Researcher: The target is the PRC barrel domain of ribosome maturation factor RimM from Maricaulis maris: EDEFYHSDLLGLKVQGLDGAPMGTLKAVHNFGSGDLLEITGTPDRNGSWMLPFTREFVPHVSIAEGVITIDPPEDV

The starting antibody Fv, numbered sequentially along each chain, is: VH: QVQLVQSGAEVKKPGSSVKVSCKASGYTSRLYFLSWVRQAPGQGLEWIGGILPYYDYINYNAKFQGRVTITVDKSTTTAYMELSSLRSEDTAVYFCARQSLGFDVPHTVVWGQGTTVTVSS VL: DIQMTQSPSSLSASVGDRVTITCKASQSIDDDLAWYQQKPGKAPKFLIYAATSLHSGVPDRFSGSGSGTDFTLTISSLQPEDFATYFCQQYADFPWTFGQGTKLEIK

Modelled complex:
Amino acid sequence: EDEFYHSDLLGLKVQGLDGAPMGTLKAVHNFGSGDLLEITGTPDRNGSWMLPFTREFVPHVSIAEGVITIDPPEDV
Amino acid sequence: QVQLVQSGAEVKKPGSSVKVSCKASGYTSRLYFLSWVRQAPGQGLEWIGGILPYYDYINYNAKFQGRVTITVDKSTTTAYMELSSLRSEDTAVYFCARQSLGFDVPHTVVWGQGTTVTVSS
Amino acid sequence: DIQMTQSPSSLSASVGDRVTITCKASQSIDDDLAWYQQKPGKAPKFLIYAATSLHSGVPDRFSGSGSGTDFTLTISSLQPEDFATYFCQQYADFPWTFGQGTKLEIK
């Protein structure tokens, strides 16, 4: 399992699988046995939202490129 | 529409345990918080803990750590909160609440009707 | 834990009055603040999210303002059905915490 320091993720650009902008990472919340990403500034959304930090929903993270790639479920 | 129906009121003696149920009906996503919140008579709301059932993510308020267990039976869509070593200060109405991971979506917060737990000798 | 402090703890007002209730967080929570209405014997009813955004179906006489640590709920023209207790809640960090509540009594 890939591990990242939460501070290294804050403020990274968030994008969809096709590279479309999805906002920025506002926070990482530890929720017991797993983490939640809080994403802000997503087009067509009013307010932040959370996504479980799993390979299913977050297939790619690049600190060097400053980007987090997400594949969220339709009903988030 | 999601509805949450909780089990009935309970009267308990100090030192015992209580287990409250919260059954969901209606269409539901797999991505949601299921939280337990209590309200003592004339008092404010206190978050006990929560769970993301399909990911087994569980977080307890440290105040209740060691006395509370939150579980979900996915086959019946029923959540449970068990609180042990009861004392008079645990007298409260206990609510389950289902929360979307985004506040701007439909059904952002849905509450059960509440379950009154009275702890007296 | 983030402490949420509401003011006042209670107030009395007449139908038609403009009412304001404040909520202060012990540290910055940005705009991660919700407001709830609760009537006796009932579960809380969700009013406002992201400090300023009205939840679907909430009358527009309700409004929220603020960010950071200081937040305000305003009812622009009080109606008889607005008799209730109002709570703020932060959702910036776990455990989620609530203000102690403001009881609004209508005369």

Modeller: All structures and binding effects here are computed from a prediction model's view of the interface, not measured.

Researcher: What does VH Leu31→Asp/Tyr57→Arg with VL Ser53→Met do?

Modeller: It ranks far lower than the start. VH Leu31 originally touches target Pro52 and Pro73, and VH Tyr57 covers target Phe31, Gly34, Leu36 and Pro52. Charges probably suit these nonpolar surfaces poorly, though the variant cannot be placed reliably.

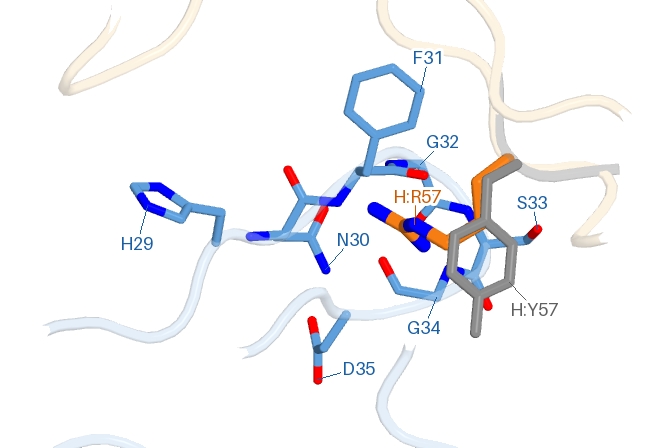
VH Tyr57→Arg overlaid on the earlier pose near target Phe31 and Gly34, with the old side chain gray, the new orange and the target blue. The close-ups each come from a single predicted structure, whose polar contacts are dashed; the text goes by what most predictions agree on, which may be fewer bonds.

Researcher: And VH Leu52→Trp/Ile58→Trp/Leu101→Tyr?

Modeller: This is expected to be a much weaker binder, with no dependable pose. VH Leu52 and Leu101 rest against target Phe31 and Met50 respectively, where bulky rings may not fit.

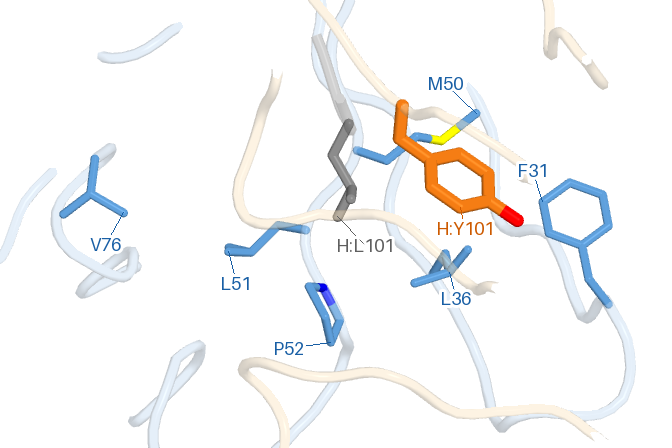
VH Leu101→Tyr near target Met50 and Pro52.

Researcher: What about VH Leu52→Ile with VL Ser53→Thr?

Modeller: The pair is predicted to be very harmful. VH Leu52 leans on target Phe31, and VL Ser53 just reaches target Asn46. Both swaps add branching beside the backbone, which might disturb the fit, but the pose is too uncertain to tell.

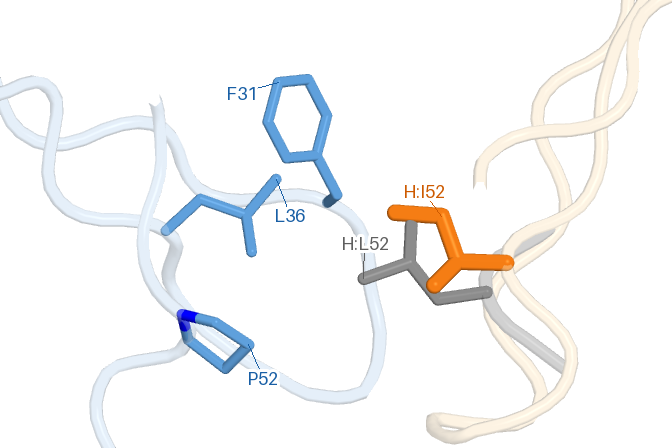
VH Leu52→Ile near target Phe31 and Leu36.

Researcher: How does VH Asp104→Gly/Val109→Ile with VL Ala92→Glu fare?

Modeller: It is predicted to be neutral, so the start remains the current lead. VL Glu92 gains a backbone hydrogen bond to target His29 but sits near the like-charged target Glu38. Elsewhere, VH Tyr54 picks up target Glu56 and Phe57, while VH Leu101 loses target Met50. Gains and losses may cancel.

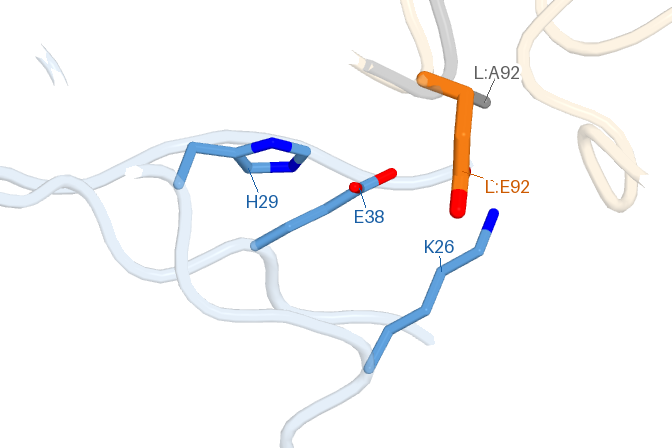
VL Ala92→Glu near target His29 and Glu38.

Researcher: And VH Phe33→Tyr with VL Ala92→His?

Modeller: It ranks lower than the start. VH Phe33, in CDR-H1, lies against target Phe31, Leu36 and Met50, whereas tyrosine holds no lasting contact in a changed pose. Its hydroxyl may be unwelcome on that greasy patch, though VL His92, which only grazes target Asn30, could also contribute.

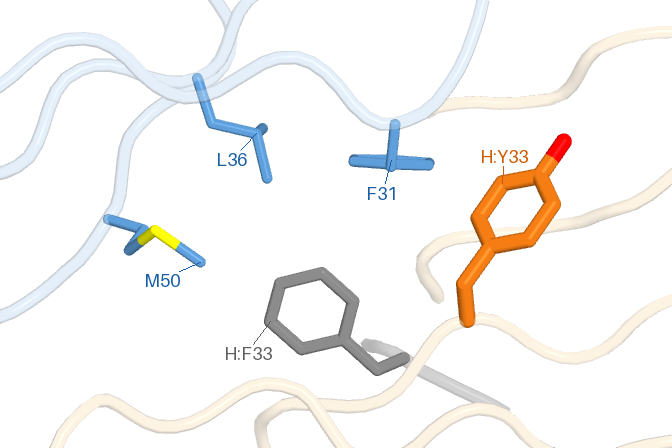
VH Phe33→Tyr near target Phe31, Leu36 and Met50.

Researcher: What of VH Phe103→Ile with VL Asp32→Gly?

Modeller: That is predicted to be strongly deleterious, leaving no trustworthy pose. VH Phe103 has no stable contact in the start, but VL Asp32, in CDR-L1, forms a salt bridge with target Lys26. Glycine cannot replace that charge, which is a plausible cause.

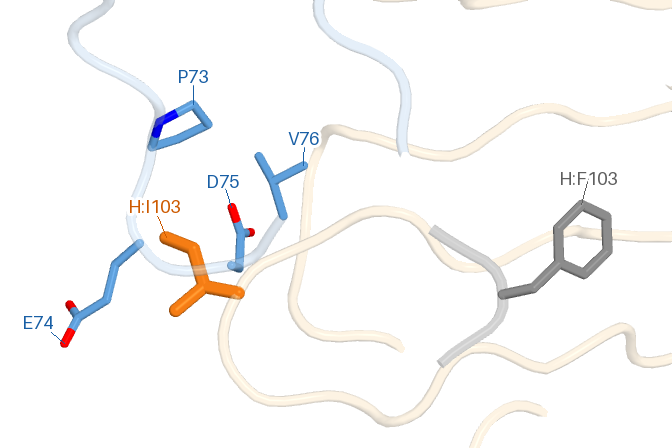
VH Phe103→Ile overlaid on the earlier pose near target Pro73 and Val76.

Researcher: And VH Gly50→Val/Asp104→Gly?

Modeller: This is expected to be a much stronger binder and becomes the current lead, so both swaps carry forward. VH Val50 makes no lasting contact, and VH position 104 only grazes target Arg45 before and after. The pose shifts, however, bringing VH Leu31 onto target Leu36 and Met50, and VH Tyr54 onto target Pro52. Glycine may let CDR-H3 settle differently, but it also appears in the earlier neutral step, so neither swap earns sole credit.

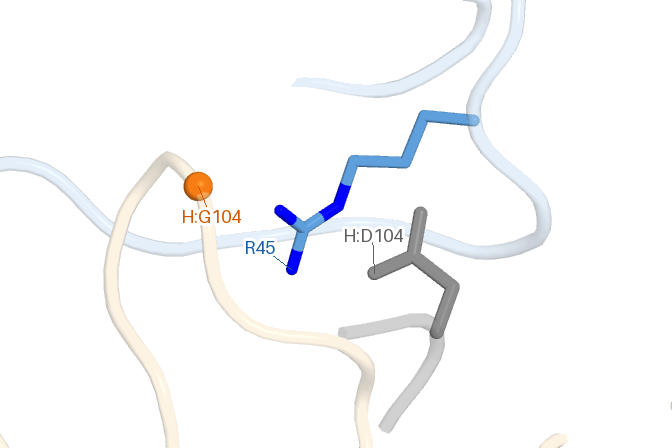
VH Asp104→Gly near target Arg45, with the old binder overlaid on the new pose.

Researcher: What follows from VH Tyr57→Phe/Phe103→Thr?

Modeller: It ranks far lower than the current lead. In that lead, VH Phe103 nestles against target Met22, Trp49 and Pro72. The variant with the smaller threonine loses the proline contact and a backbone hydrogen bond to target Val76, and wider packing by VH Phe57 apparently cannot compensate.

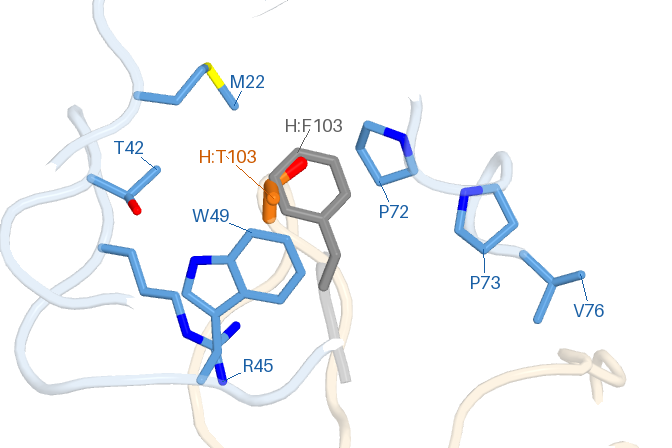
VH Phe103→Thr near target Met22, Trp49 and Pro72.

Researcher: And VH Phe33→Leu/Leu52→Ile/Phe103→Arg?

Modeller: A much weaker binder is expected. VH Ile52 keeps target Phe31, but VH Leu33 loses it. VH Arg103 loses target Pro72 and brings charge to a largely nonpolar patch, which is probably costly.

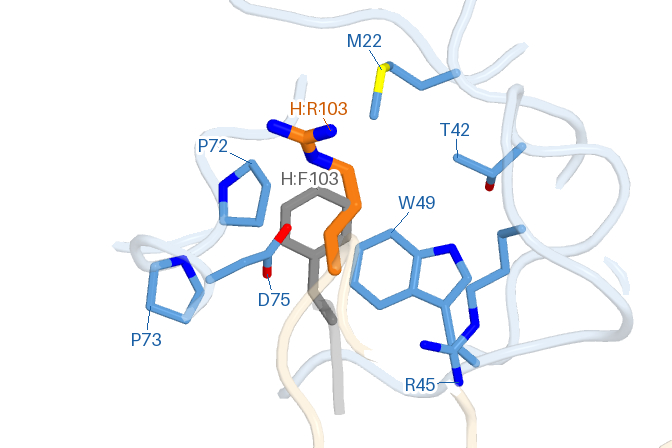
VH Phe103→Arg near target Met22 and Trp49.

Researcher: What about VH Ser29→Lys/Arg30→Val/Leu52→Asp?

Modeller: These are predicted to be very harmful, with no reliable pose. Valine cannot keep VH Arg30's salt bridge to target Asp75, and aspartate is probably a poor substitute for leucine against the ring of target Phe31.

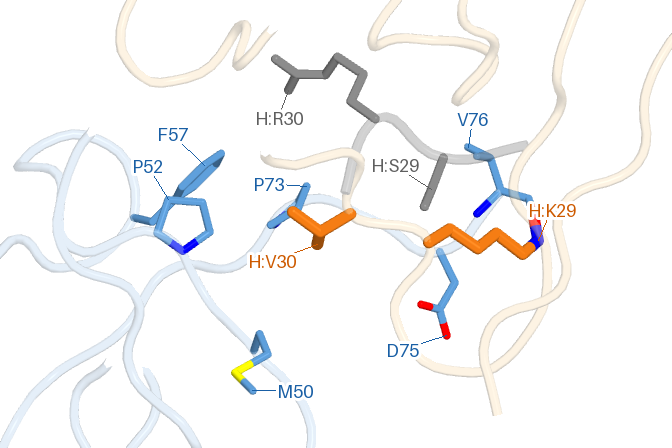
VH Ser29→Lys/Arg30→Val near target Asp75 and Val76.

Researcher: And VH Leu52→Ala/Tyr54→His/Tyr55→Val?

Modeller: This ranks far lower. The smaller CDR-H2 side chains give up packing on target Phe31, Pro52 and the stretch from Ser33 to Leu36, likely leaving that surface poorly covered even though VH Val55 keeps its backbone bond to target Ser33.

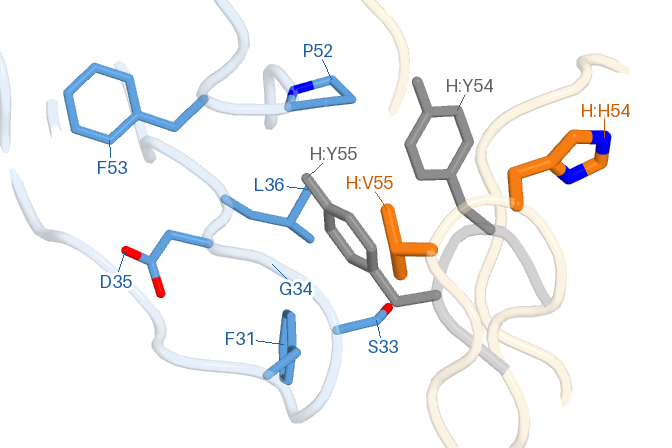
VH Tyr54→His/Tyr55→Val near target Phe31, Leu36 and Pro52.

Researcher: How about VH Arg30→Tyr/Leu52→Ile/Gly102→Lys?

Modeller: It is predicted to be strongly deleterious. VH Lys102 trades glycine's backbone bond to target Arg45 for packing against target Trp49 and that like-charged arginine, while the salt bridge from VH Arg30 to target Asp75 disappears.

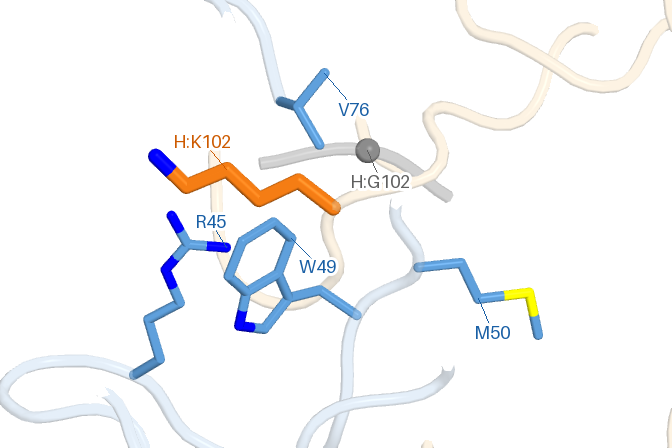
VH Gly102→Lys near target Arg45 and Trp49.

Researcher: And VH Arg30→His/Gly102→Ile with VL Tyr49→Gln?

Modeller: A weaker binder is expected. VH Ile102 gains packing on target Trp49, and VL Gln49 bonds to the backbone of target Asn46. However, the backbone bond from VH 102 to target Arg45 goes, and VH His30 lets go of target Asp75, losses that seem to weigh more.

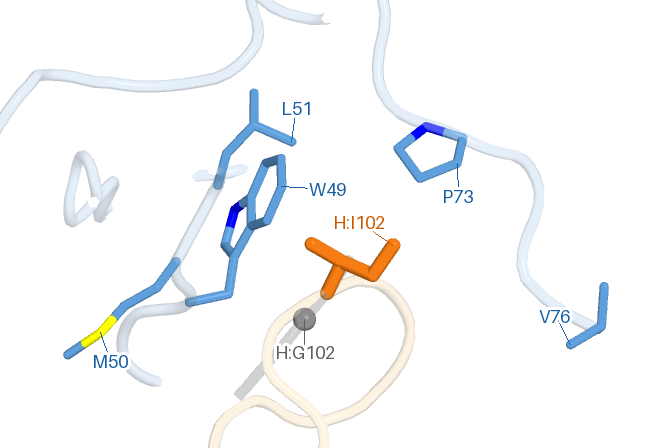
VH Gly102→Ile near target Trp49 and Leu51.

Researcher: What does VH Ser29→Arg/Leu52→Gln/Pro106→Thr do?

Modeller: It ranks far lower. VH Arg29 bonds to the backbone of target Glu74, but polar VH Gln52 only skims the target Phe31 that leucine covers, and VH Leu31 leaves target Pro52.

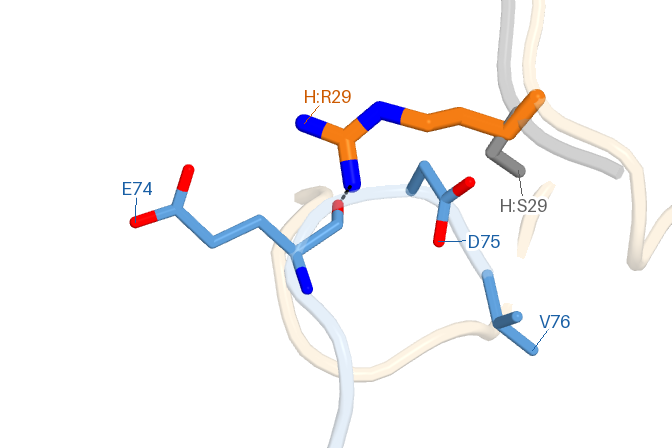
VH Ser29→Arg near target Glu74 and Asp75.

Researcher: And VH Tyr57→Thr/Leu101→His?

Modeller: The pair is predicted to be very harmful. VH His101 keeps the backbone bond to target Met50 but loses the packing, suggesting that bond alone is insufficient. VH Thr57 still touches target Phe31.

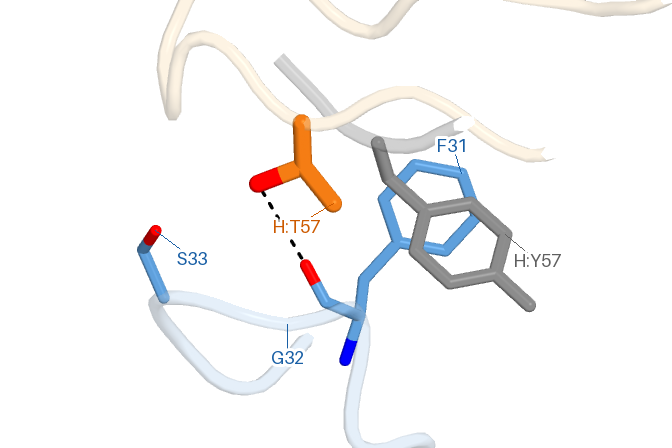
VH Tyr57→Thr near target Phe31 and Gly32.

Researcher: What of VH Phe33→Val/Tyr54→Met with VL Tyr49→Phe?

Modeller: It ranks lower. VH Met54 retains target Pro52 and VL Phe49 rests on target Asn46, but VH Val33 no longer reaches target Phe31. The contacts do not single out a cause.

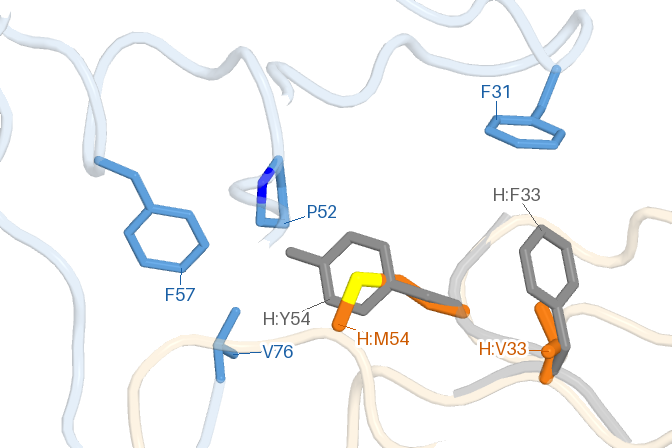
VH Phe33→Val/Tyr54→Met near target Phe31 and Pro52.

Researcher: And VH Val50→Gly/His107→Asn with VL Pro95→Val?

Modeller: This is predicted to be beneficial and becomes the current lead. Where histidine only brushes target Arg45, VH Asn107 in CDR-H3 hydrogen-bonds to it and to the backbone of target Ser48, as its amide can both accept and donate. That may explain the gain, though the other swaps could act indirectly: VL Phe94 picks up target His29 and Phe31, while VH Phe33 leaves the latter. VH 50 is back to its starting glycine, so valine is evidently dispensable here.

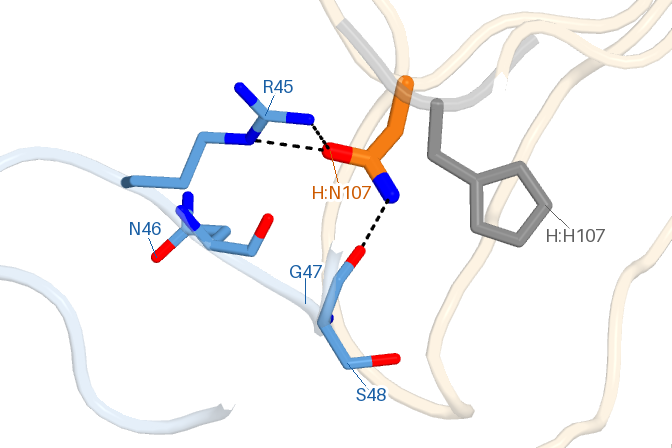
VH His107→Asn near target Arg45 and Ser48.

Researcher: How does VH Leu31→Phe with VL Tyr49→Thr/Ala50→Thr fare?

Modeller: It is expected to be a much weaker binder. VH Phe31 loses target Val76, VL Thr49 in the framework loses target Asn46, and VH Arg30's backbone bond to target Asp75 breaks, perhaps displaced by the larger neighbouring ring.

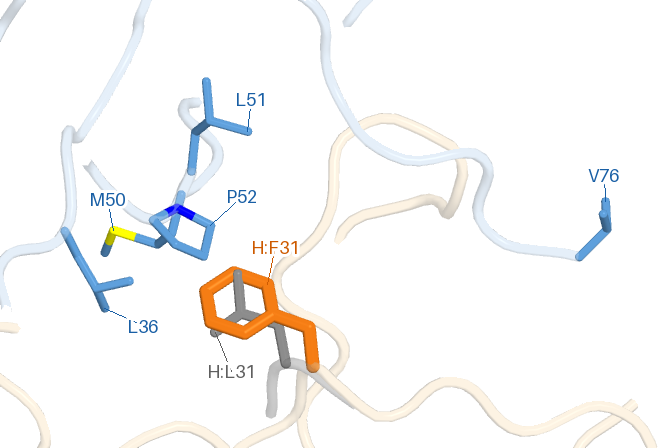
VH Leu31→Phe near target Leu36, Met50 and Val76.

Researcher: Which design ranks highest overall?

Modeller: The one carrying VH Asp104→Gly/His107→Asn and VL Pro95→Val, ranked far above the start: VH: QVQLVQSGAEVKKPGSSVKVSCKASGYTSRLYFLSWVRQAPGQGLEWIGGILPYYDYINYNAKFQGRVTITVDKSTTTAYMELSSLRSEDTAVYFCARQSLGFGVPNTVVWGQGTTVTVSS VL: DIQMTQSPSSLSASVGDRVTITCKASQSIDDDLAWYQQKPGKAPKFLIYAATSLHSGVPDRFSGSGSGTDFTLTISSLQPEDFATYFCQQYADFVWTFGQGTKLEIK

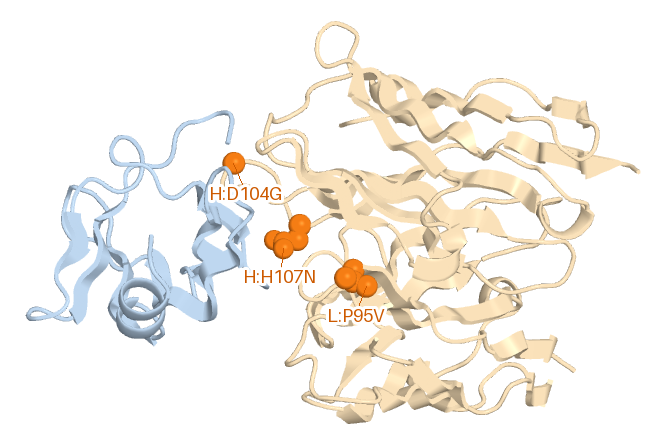
The final complex, target pale blue and binder pale orange, with side chains changed from the start as orange spheres.

Researcher: What does this target want from a binder?

Modeller: The predictions favor nonpolar cover for target Phe31, Leu36, Met50 and Pro52, from leucines at VH 31, 52 and 101, tyrosines at VH 54, 55 and 57, and VL Phe94. VH Phe103 suits the patch around target Trp49. Polar partners complete the interface: VH Arg30 for target Asp75, VL Asp31 and Asp32 for target Lys26, and VH Asn107 for target Arg45. With the caveat that no swap is seen alone, the predictions disfavor replacing VH Leu52, shrinking the contacting tyrosines and phenylalanines, putting charge on the nonpolar patches and breaking the salt bridges.